Student: The target is the Surface composition regulator from Enterobacterales: MGEAELMALKNFDFLARSFARMRAQGHKVDVAAITGNMTDAQRAWFCERFQRYCEQAQCAREQEKKLAAQQNSKVQGSSELEEESA

The starting nanobody, numbered sequentially along its chain, is: QVQLVESGGGLAQAGGSLRLSCAASGRTSGIKIMAWFRQPPGKEREFVAAGIWNIGATYYADSVKGRFTISRDNAKNTVYLQMNSLKPEDTAVYYCAATDTYLITDPGAYAYWGQGTQVTVSS

The predicted pose of the binder on its target:
């Protein structure tokens, strides 16, 4: 694999991670605009990575919700003065 | 319709620092990425660092990661490259460039270029 090709893949992986993070934060992500200058092969590679990172971000968010619910249950059992978060 | 003007190049000792500036003017609203490229003597132009403004992210070539930092002053429409721990192999003409694409590392994707500023690092 040539050095230029490796750099291009690192570039697309970085974009996939960054935009997946943005989408997980609730921002609209226009995949067509992101991939408009890519070849078909590059676009397919990017989209696979983007979907993978979106799924990872969704799983992490669901785990945080489970932990927050668990903490709220502990707080309710431990303290009269604590508000309930969530 | 975008003009880019670099400044801040010069002579540095190995281990030293330099700070490059790139002032952008004209119709900059469509620009997605401003980046630094460099051309070492007798070599092809190579990617150094980029700022991707709509996502607030930065991206670096492996050879400069941890030593160089790209930053932006939105009020002045100016991008900076802080170069620390300079090495003789960093000697090159440094170019500022701008693109309306997301092809970060491909010099062919950049429509706008400055004239370049020489950086020379002596041992």

How does it sit?

Tutor: All structures and outcomes here are computed, with effects judged from predicted interfaces rather than measured. The binder faces a mostly helical surface. In CDR2, I52, A57 and Y59 meet target F14, while I55 touches target F19 and M22. CDR3 residues 101 to 105 cover target M7, N11, F12, F14, L15, F19, I34 and N37. Binder Y59 and I104 hydrogen-bond to target N11. From the framework, F47 touches target M7 and D62 forms a salt bridge with target K10.

Student: What do I52H and I104L do together?

Tutor: They are predicted to diminish binding. The isoleucines, in CDR2 and CDR3, both lie against target F14, and the variant has no reliable pose. Histidine adds polarity and leucine moves a branch point, so either could disturb the fit. The starting design remains the running best.

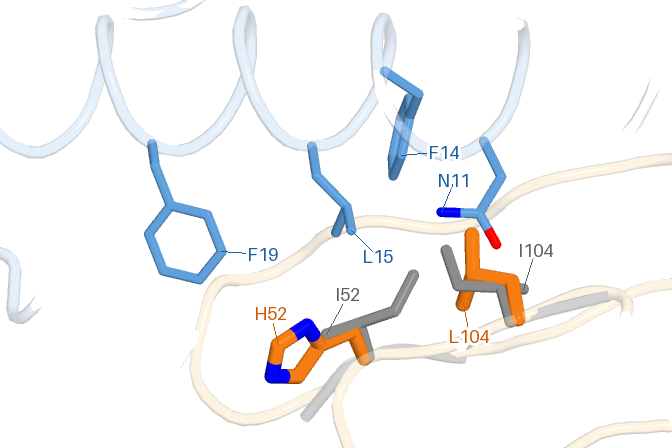
I52H and I104L, overlaid on the earlier pose near target N11, F14, L15 and F19, with old side chains gray, new ones orange and target residues blue. These views use one predicted model apiece and draw its polar contacts as dashes; some don't hold up in repeat predictions, and the text doesn't count them.

Student: What about A57D?

Tutor: It is predicted to boost binding greatly. Alanine touches only target F14. Aspartate keeps that contact, hydrogen-bonds to target S18 and forms a salt bridge with target R21, so a short acid seems well matched to this polar spot. Binder I52 also gains target F19, while binder Y102 gains target A33 and a backbone hydrogen bond to N11. This becomes the running best.

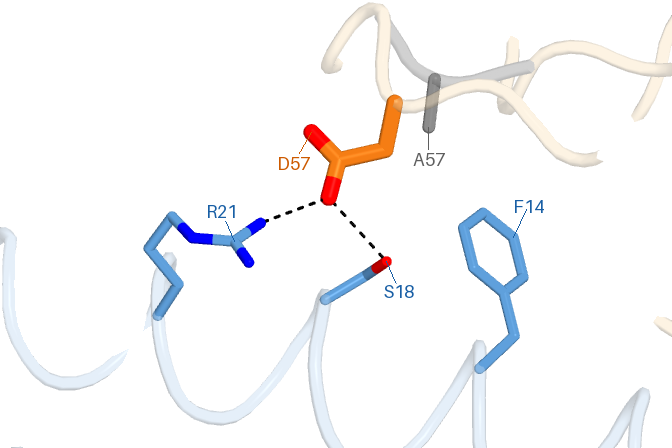
A57D beside target F14, S18 and R21.

Student: And L103F, in CDR3?

Tutor: Predicted binding diminishes. Leucine rests against target F12 and N37, and phenylalanine keeps both and adds M38. The contacts don't explain the loss, but touching more residues is evidently no guarantee of improvement. Leucine stays.

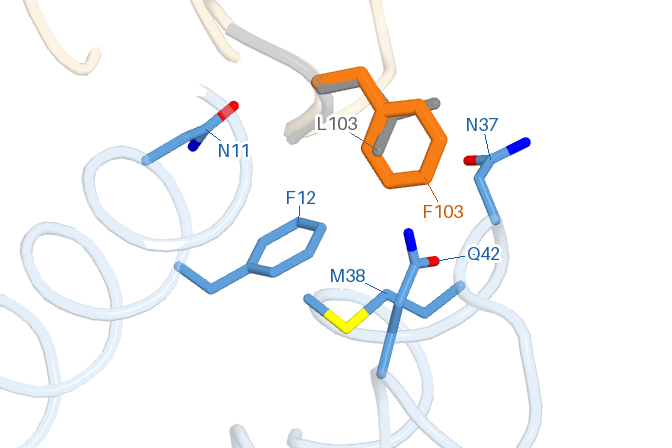
L103F near target N11, F12, N37, M38 and Q42.

Student: How does N54S fare?

Tutor: It is predicted to boost binding and joins the running best. Neither asparagine nor serine makes a lasting target contact from this CDR2 position, but neighboring I55 now reaches target S18. The smaller side chain may let the loop settle differently.

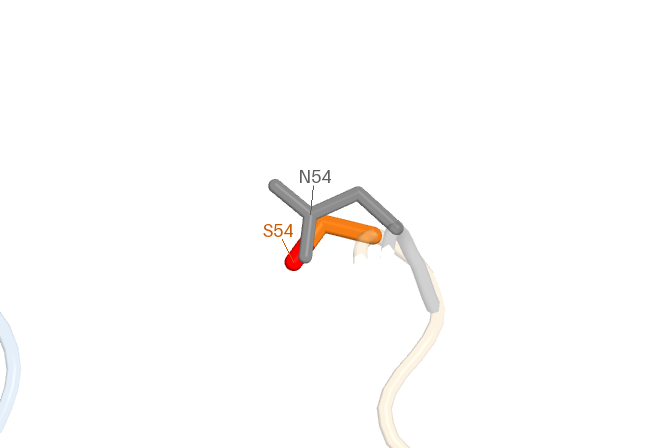
N54S, with no target residue close enough to draw.

Student: What happens with Y59V?

Tutor: The prediction is sharply diminished binding. In the running best, tyrosine lies against target K10 and F14, and with valine no dependable pose emerges. Valine may be too short to span that surface, so the mutation is dropped.

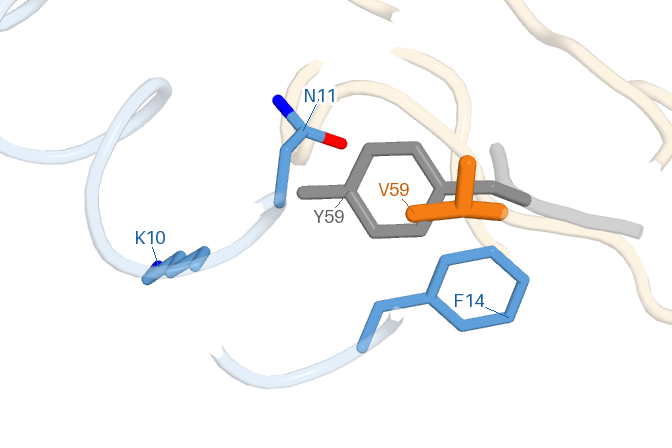
Y59V near target K10, N11 and F14.

Student: What does D57E do?

Tutor: It is predicted to diminish binding greatly. Glutamate keeps target F14 and the salt bridge to R21, but loses S18, hydrogen bond included. Binder I52 also loses target F19, and I55 loses S18. Charge alone seems insufficient, since one extra carbon probably misplaces the carboxylate. Aspartate stays.

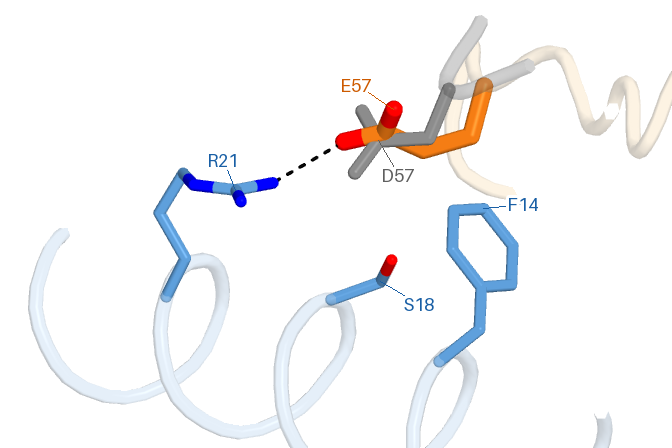
D57E beside target F14, S18 and R21.

Student: And I52M?

Tutor: Binding is expected to diminish. Methionine retains isoleucine's contacts with target F14 and F19 and adds L15, but binder Y102 loses target A33. Perhaps the longer, more flexible chain unsettles nearby packing. The running best keeps isoleucine.

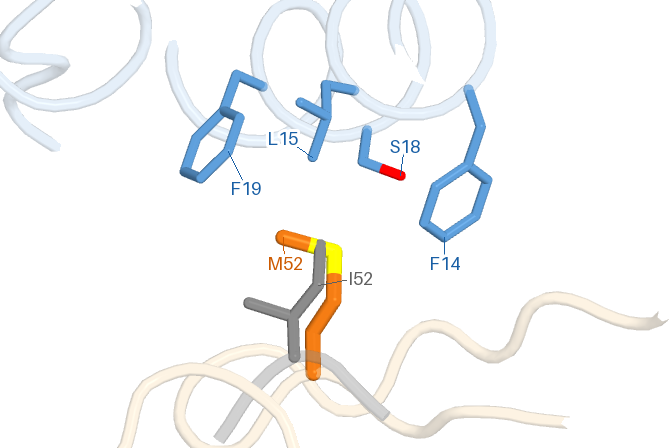
I52M among target F14, L15, S18 and F19.

Student: What about the reversion D57A, with S54 present?

Tutor: That is predicted to diminish binding by a wide margin. Alanine holds only target F14, giving up both polar links, and binder I52 and I55 lose target F19 and S18 respectively. This suggests that aspartate, which is retained, also helps seat the rest of CDR2.

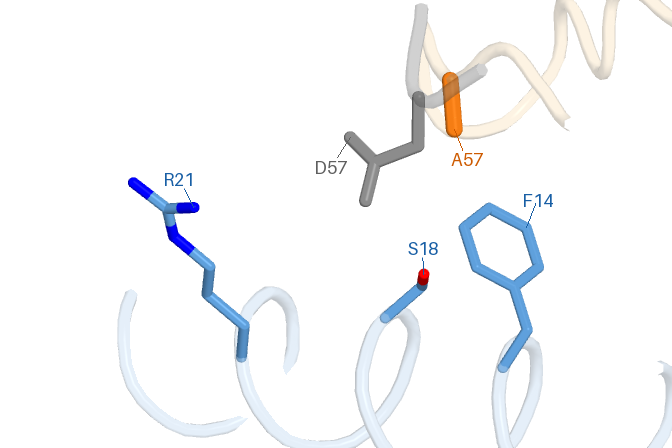
D57A beside target F14, S18 and R21.

Student: How do Y59I and T105F fare together?

Tutor: The pair is predicted to boost binding, and both enter the running best. Isoleucine preserves tyrosine's contacts with target K10 and F14, perhaps because it reaches further than valine. In CDR3, threonine touches only target M7, whereas phenylalanine's broad ring also covers K10 and N11. Meanwhile, binder L103 loses target F12 and I104 loses target L15. Neither mutation appears alone, so the credit can't be divided.

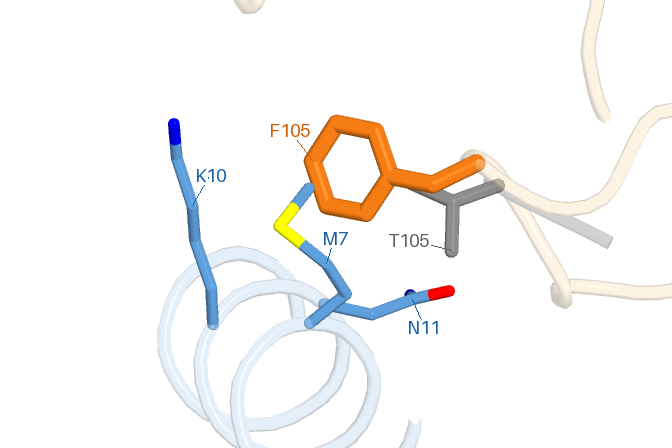
T105F near target M7, K10 and N11.

Student: What comes of D57P?

Tutor: Predicted binding diminishes steeply. Proline still touches target F14 and S18 but forms neither the hydrogen bond nor the salt bridge, and binder I55 loses target S18 and F19. Proline may also constrain the backbone. It is not kept.

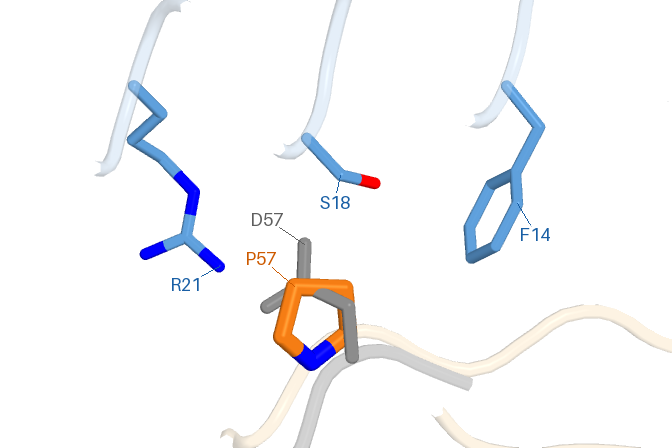
D57P beside target F14, S18 and R21.

Student: What does L103F do in this background?

Tutor: Predicted binding is essentially unchanged. Leucine now touches only target N37. Phenylalanine regains F12, but binder Y102 loses target A33, which may offset that. The ring offers no advantage in either background, so leucine remains.

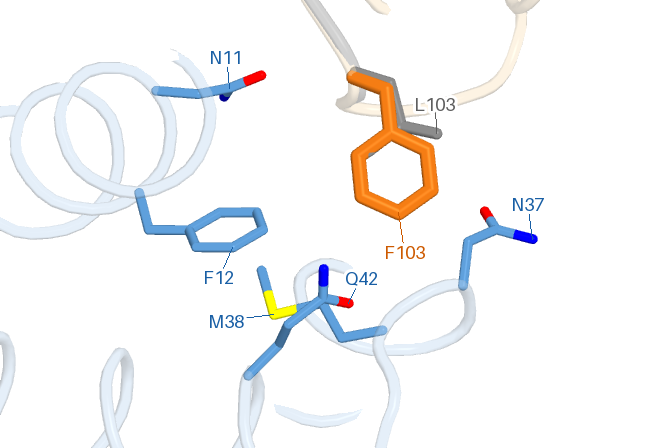
L103F in the newer background, near target N11, F12, N37, M38 and Q42.

Student: And D57L?

Tutor: It is predicted to diminish binding severely. Leucine resembles aspartate in shape but cannot make its polar links to target S18 and R21, and the design has no trustworthy pose. The running best stands.

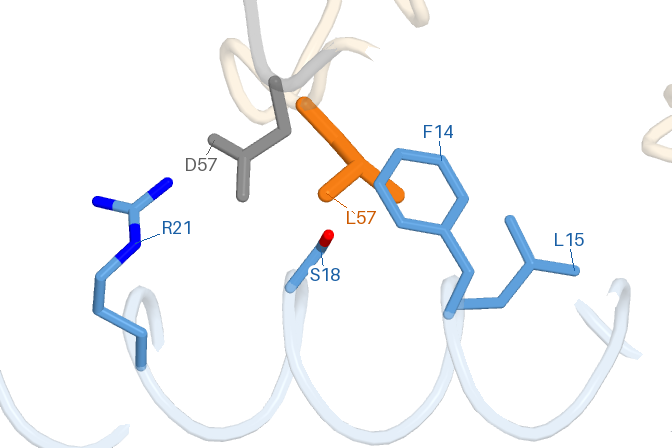
D57L overlaid on the earlier pose, near target F14, L15, S18 and R21.

Student: What about Y102I, in CDR3?

Tutor: Binding is expected to diminish greatly. Tyrosine spans target L15, F19, A33 and I34, while its backbone hydrogen-bonds to N11. With isoleucine the placement is uncertain. A smaller hydrophobic side chain probably cannot cover that broad patch, so tyrosine stays.

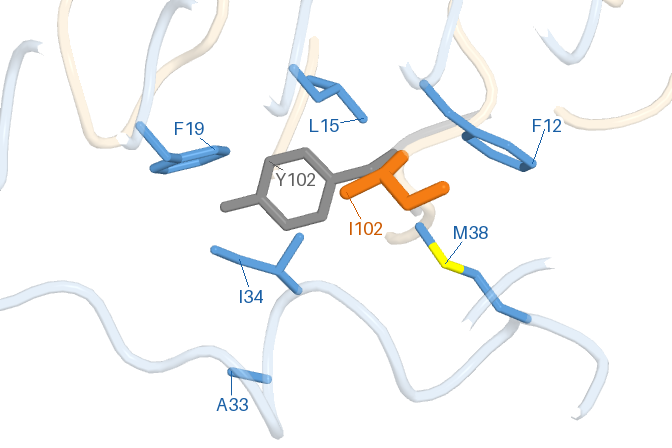
Y102I near target F12, L15, F19, A33, I34 and M38.

Student: How does Y102Q do?

Tutor: The prediction is again much diminished binding, with no convincing pose. Glutamine can hydrogen-bond, but its amide seems a poor substitute for a ring against those nonpolar target residues. It is set aside.

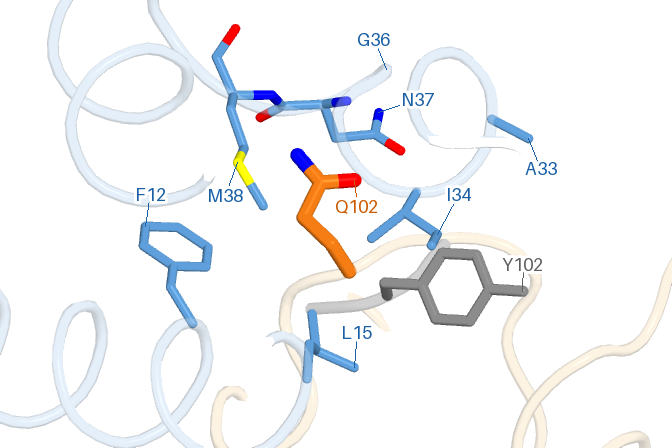
Y102Q overlaid on the earlier pose, near target F12, L15, A33, I34 and N37.

Student: And I55V with D57W?

Tutor: Together they are predicted to diminish binding heavily, and neither is kept. Valine shortens a side chain that touches target S18, F19 and M22, while tryptophan replaces the acid paired with target R21. No reliable pose results, and this design alone can't apportion the loss.

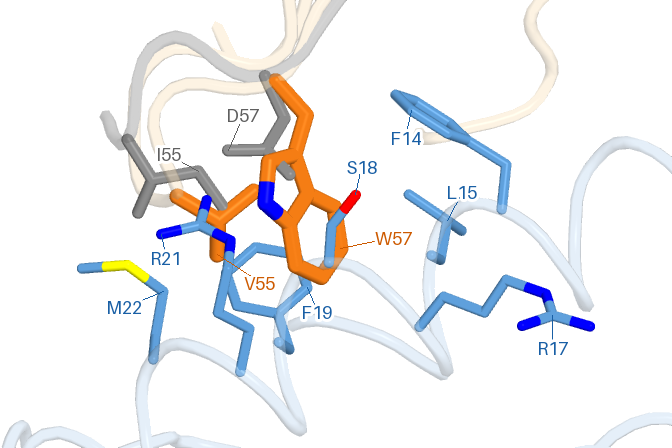
I55V and D57W overlaid on the earlier pose, near target F14, S18, F19, R21 and M22.

Student: What happens with Y102K?

Tutor: A large drop in binding is predicted, and the pose is unresolved. Lysine would bring a flexible, charged chain to the hydrophobic patch around target L15 and I34. All three substitutes lack tyrosine's flat ring, which may be their shared problem. Tyrosine stays.

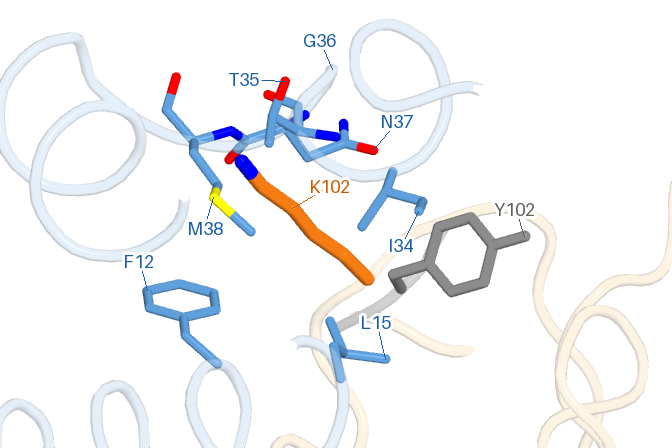
Y102K overlaid on the earlier pose, near target F12, L15, I34, N37 and M38.

Student: And D57W alone?

Tutor: It is predicted to diminish binding greatly, again without a dependable pose. The bulky ring cannot reproduce aspartate's links to target S18 and R21. It suffices to cause a large loss, leaving the effect of I55V unknown. Aspartate is retained.

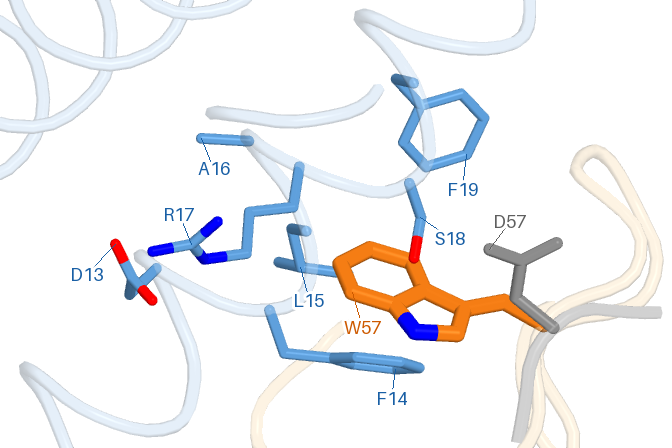
D57W overlaid on the earlier pose, near target F14, L15, R17, S18 and F19.

Student: Which design is best overall?

Tutor: The one carrying N54S, A57D, Y59I and T105F. It has a confidently modelled interface and is predicted to bind far better than the start: QVQLVESGGGLAQAGGSLRLSCAASGRTSGIKIMAWFRQPPGKEREFVAAGIWSIGDTIYADSVKGRFTISRDNAKNTVYLQMNSLKPEDTAVYYCAATDTYLIFDPGAYAYWGQGTQVTVSS

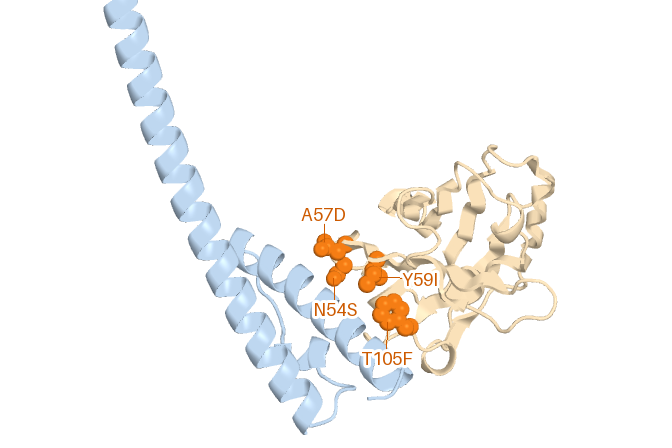
The final complex, with the target pale blue, the binder pale orange and side chains that differ from the start as orange spheres.

Student: So what does this target want from a binder?

Tutor: The predictions favor hydrophobic coverage of its helices, anchored by a precisely placed acid. Binder position 57 needs aspartate to engage both target S18 and R21, and position 102 favors tyrosine across target L15, F19, A33 and I34. Isoleucines at 52, 55 and 104 cover the surface around target F14 and F19, while the backbones of 102 and 104 hydrogen-bond to target N11. Serine is preferred to asparagine at 54, and I59 with F105 is favored as a pair around target M7, K10 and F14.

The predictions argue against longer or uncharged replacements at 57, losing the ring at 102, valine at 59, methionine at 52, and H52 combined with L104. Extra bulk at 103 brings no predicted gain, even when it touches more of the target.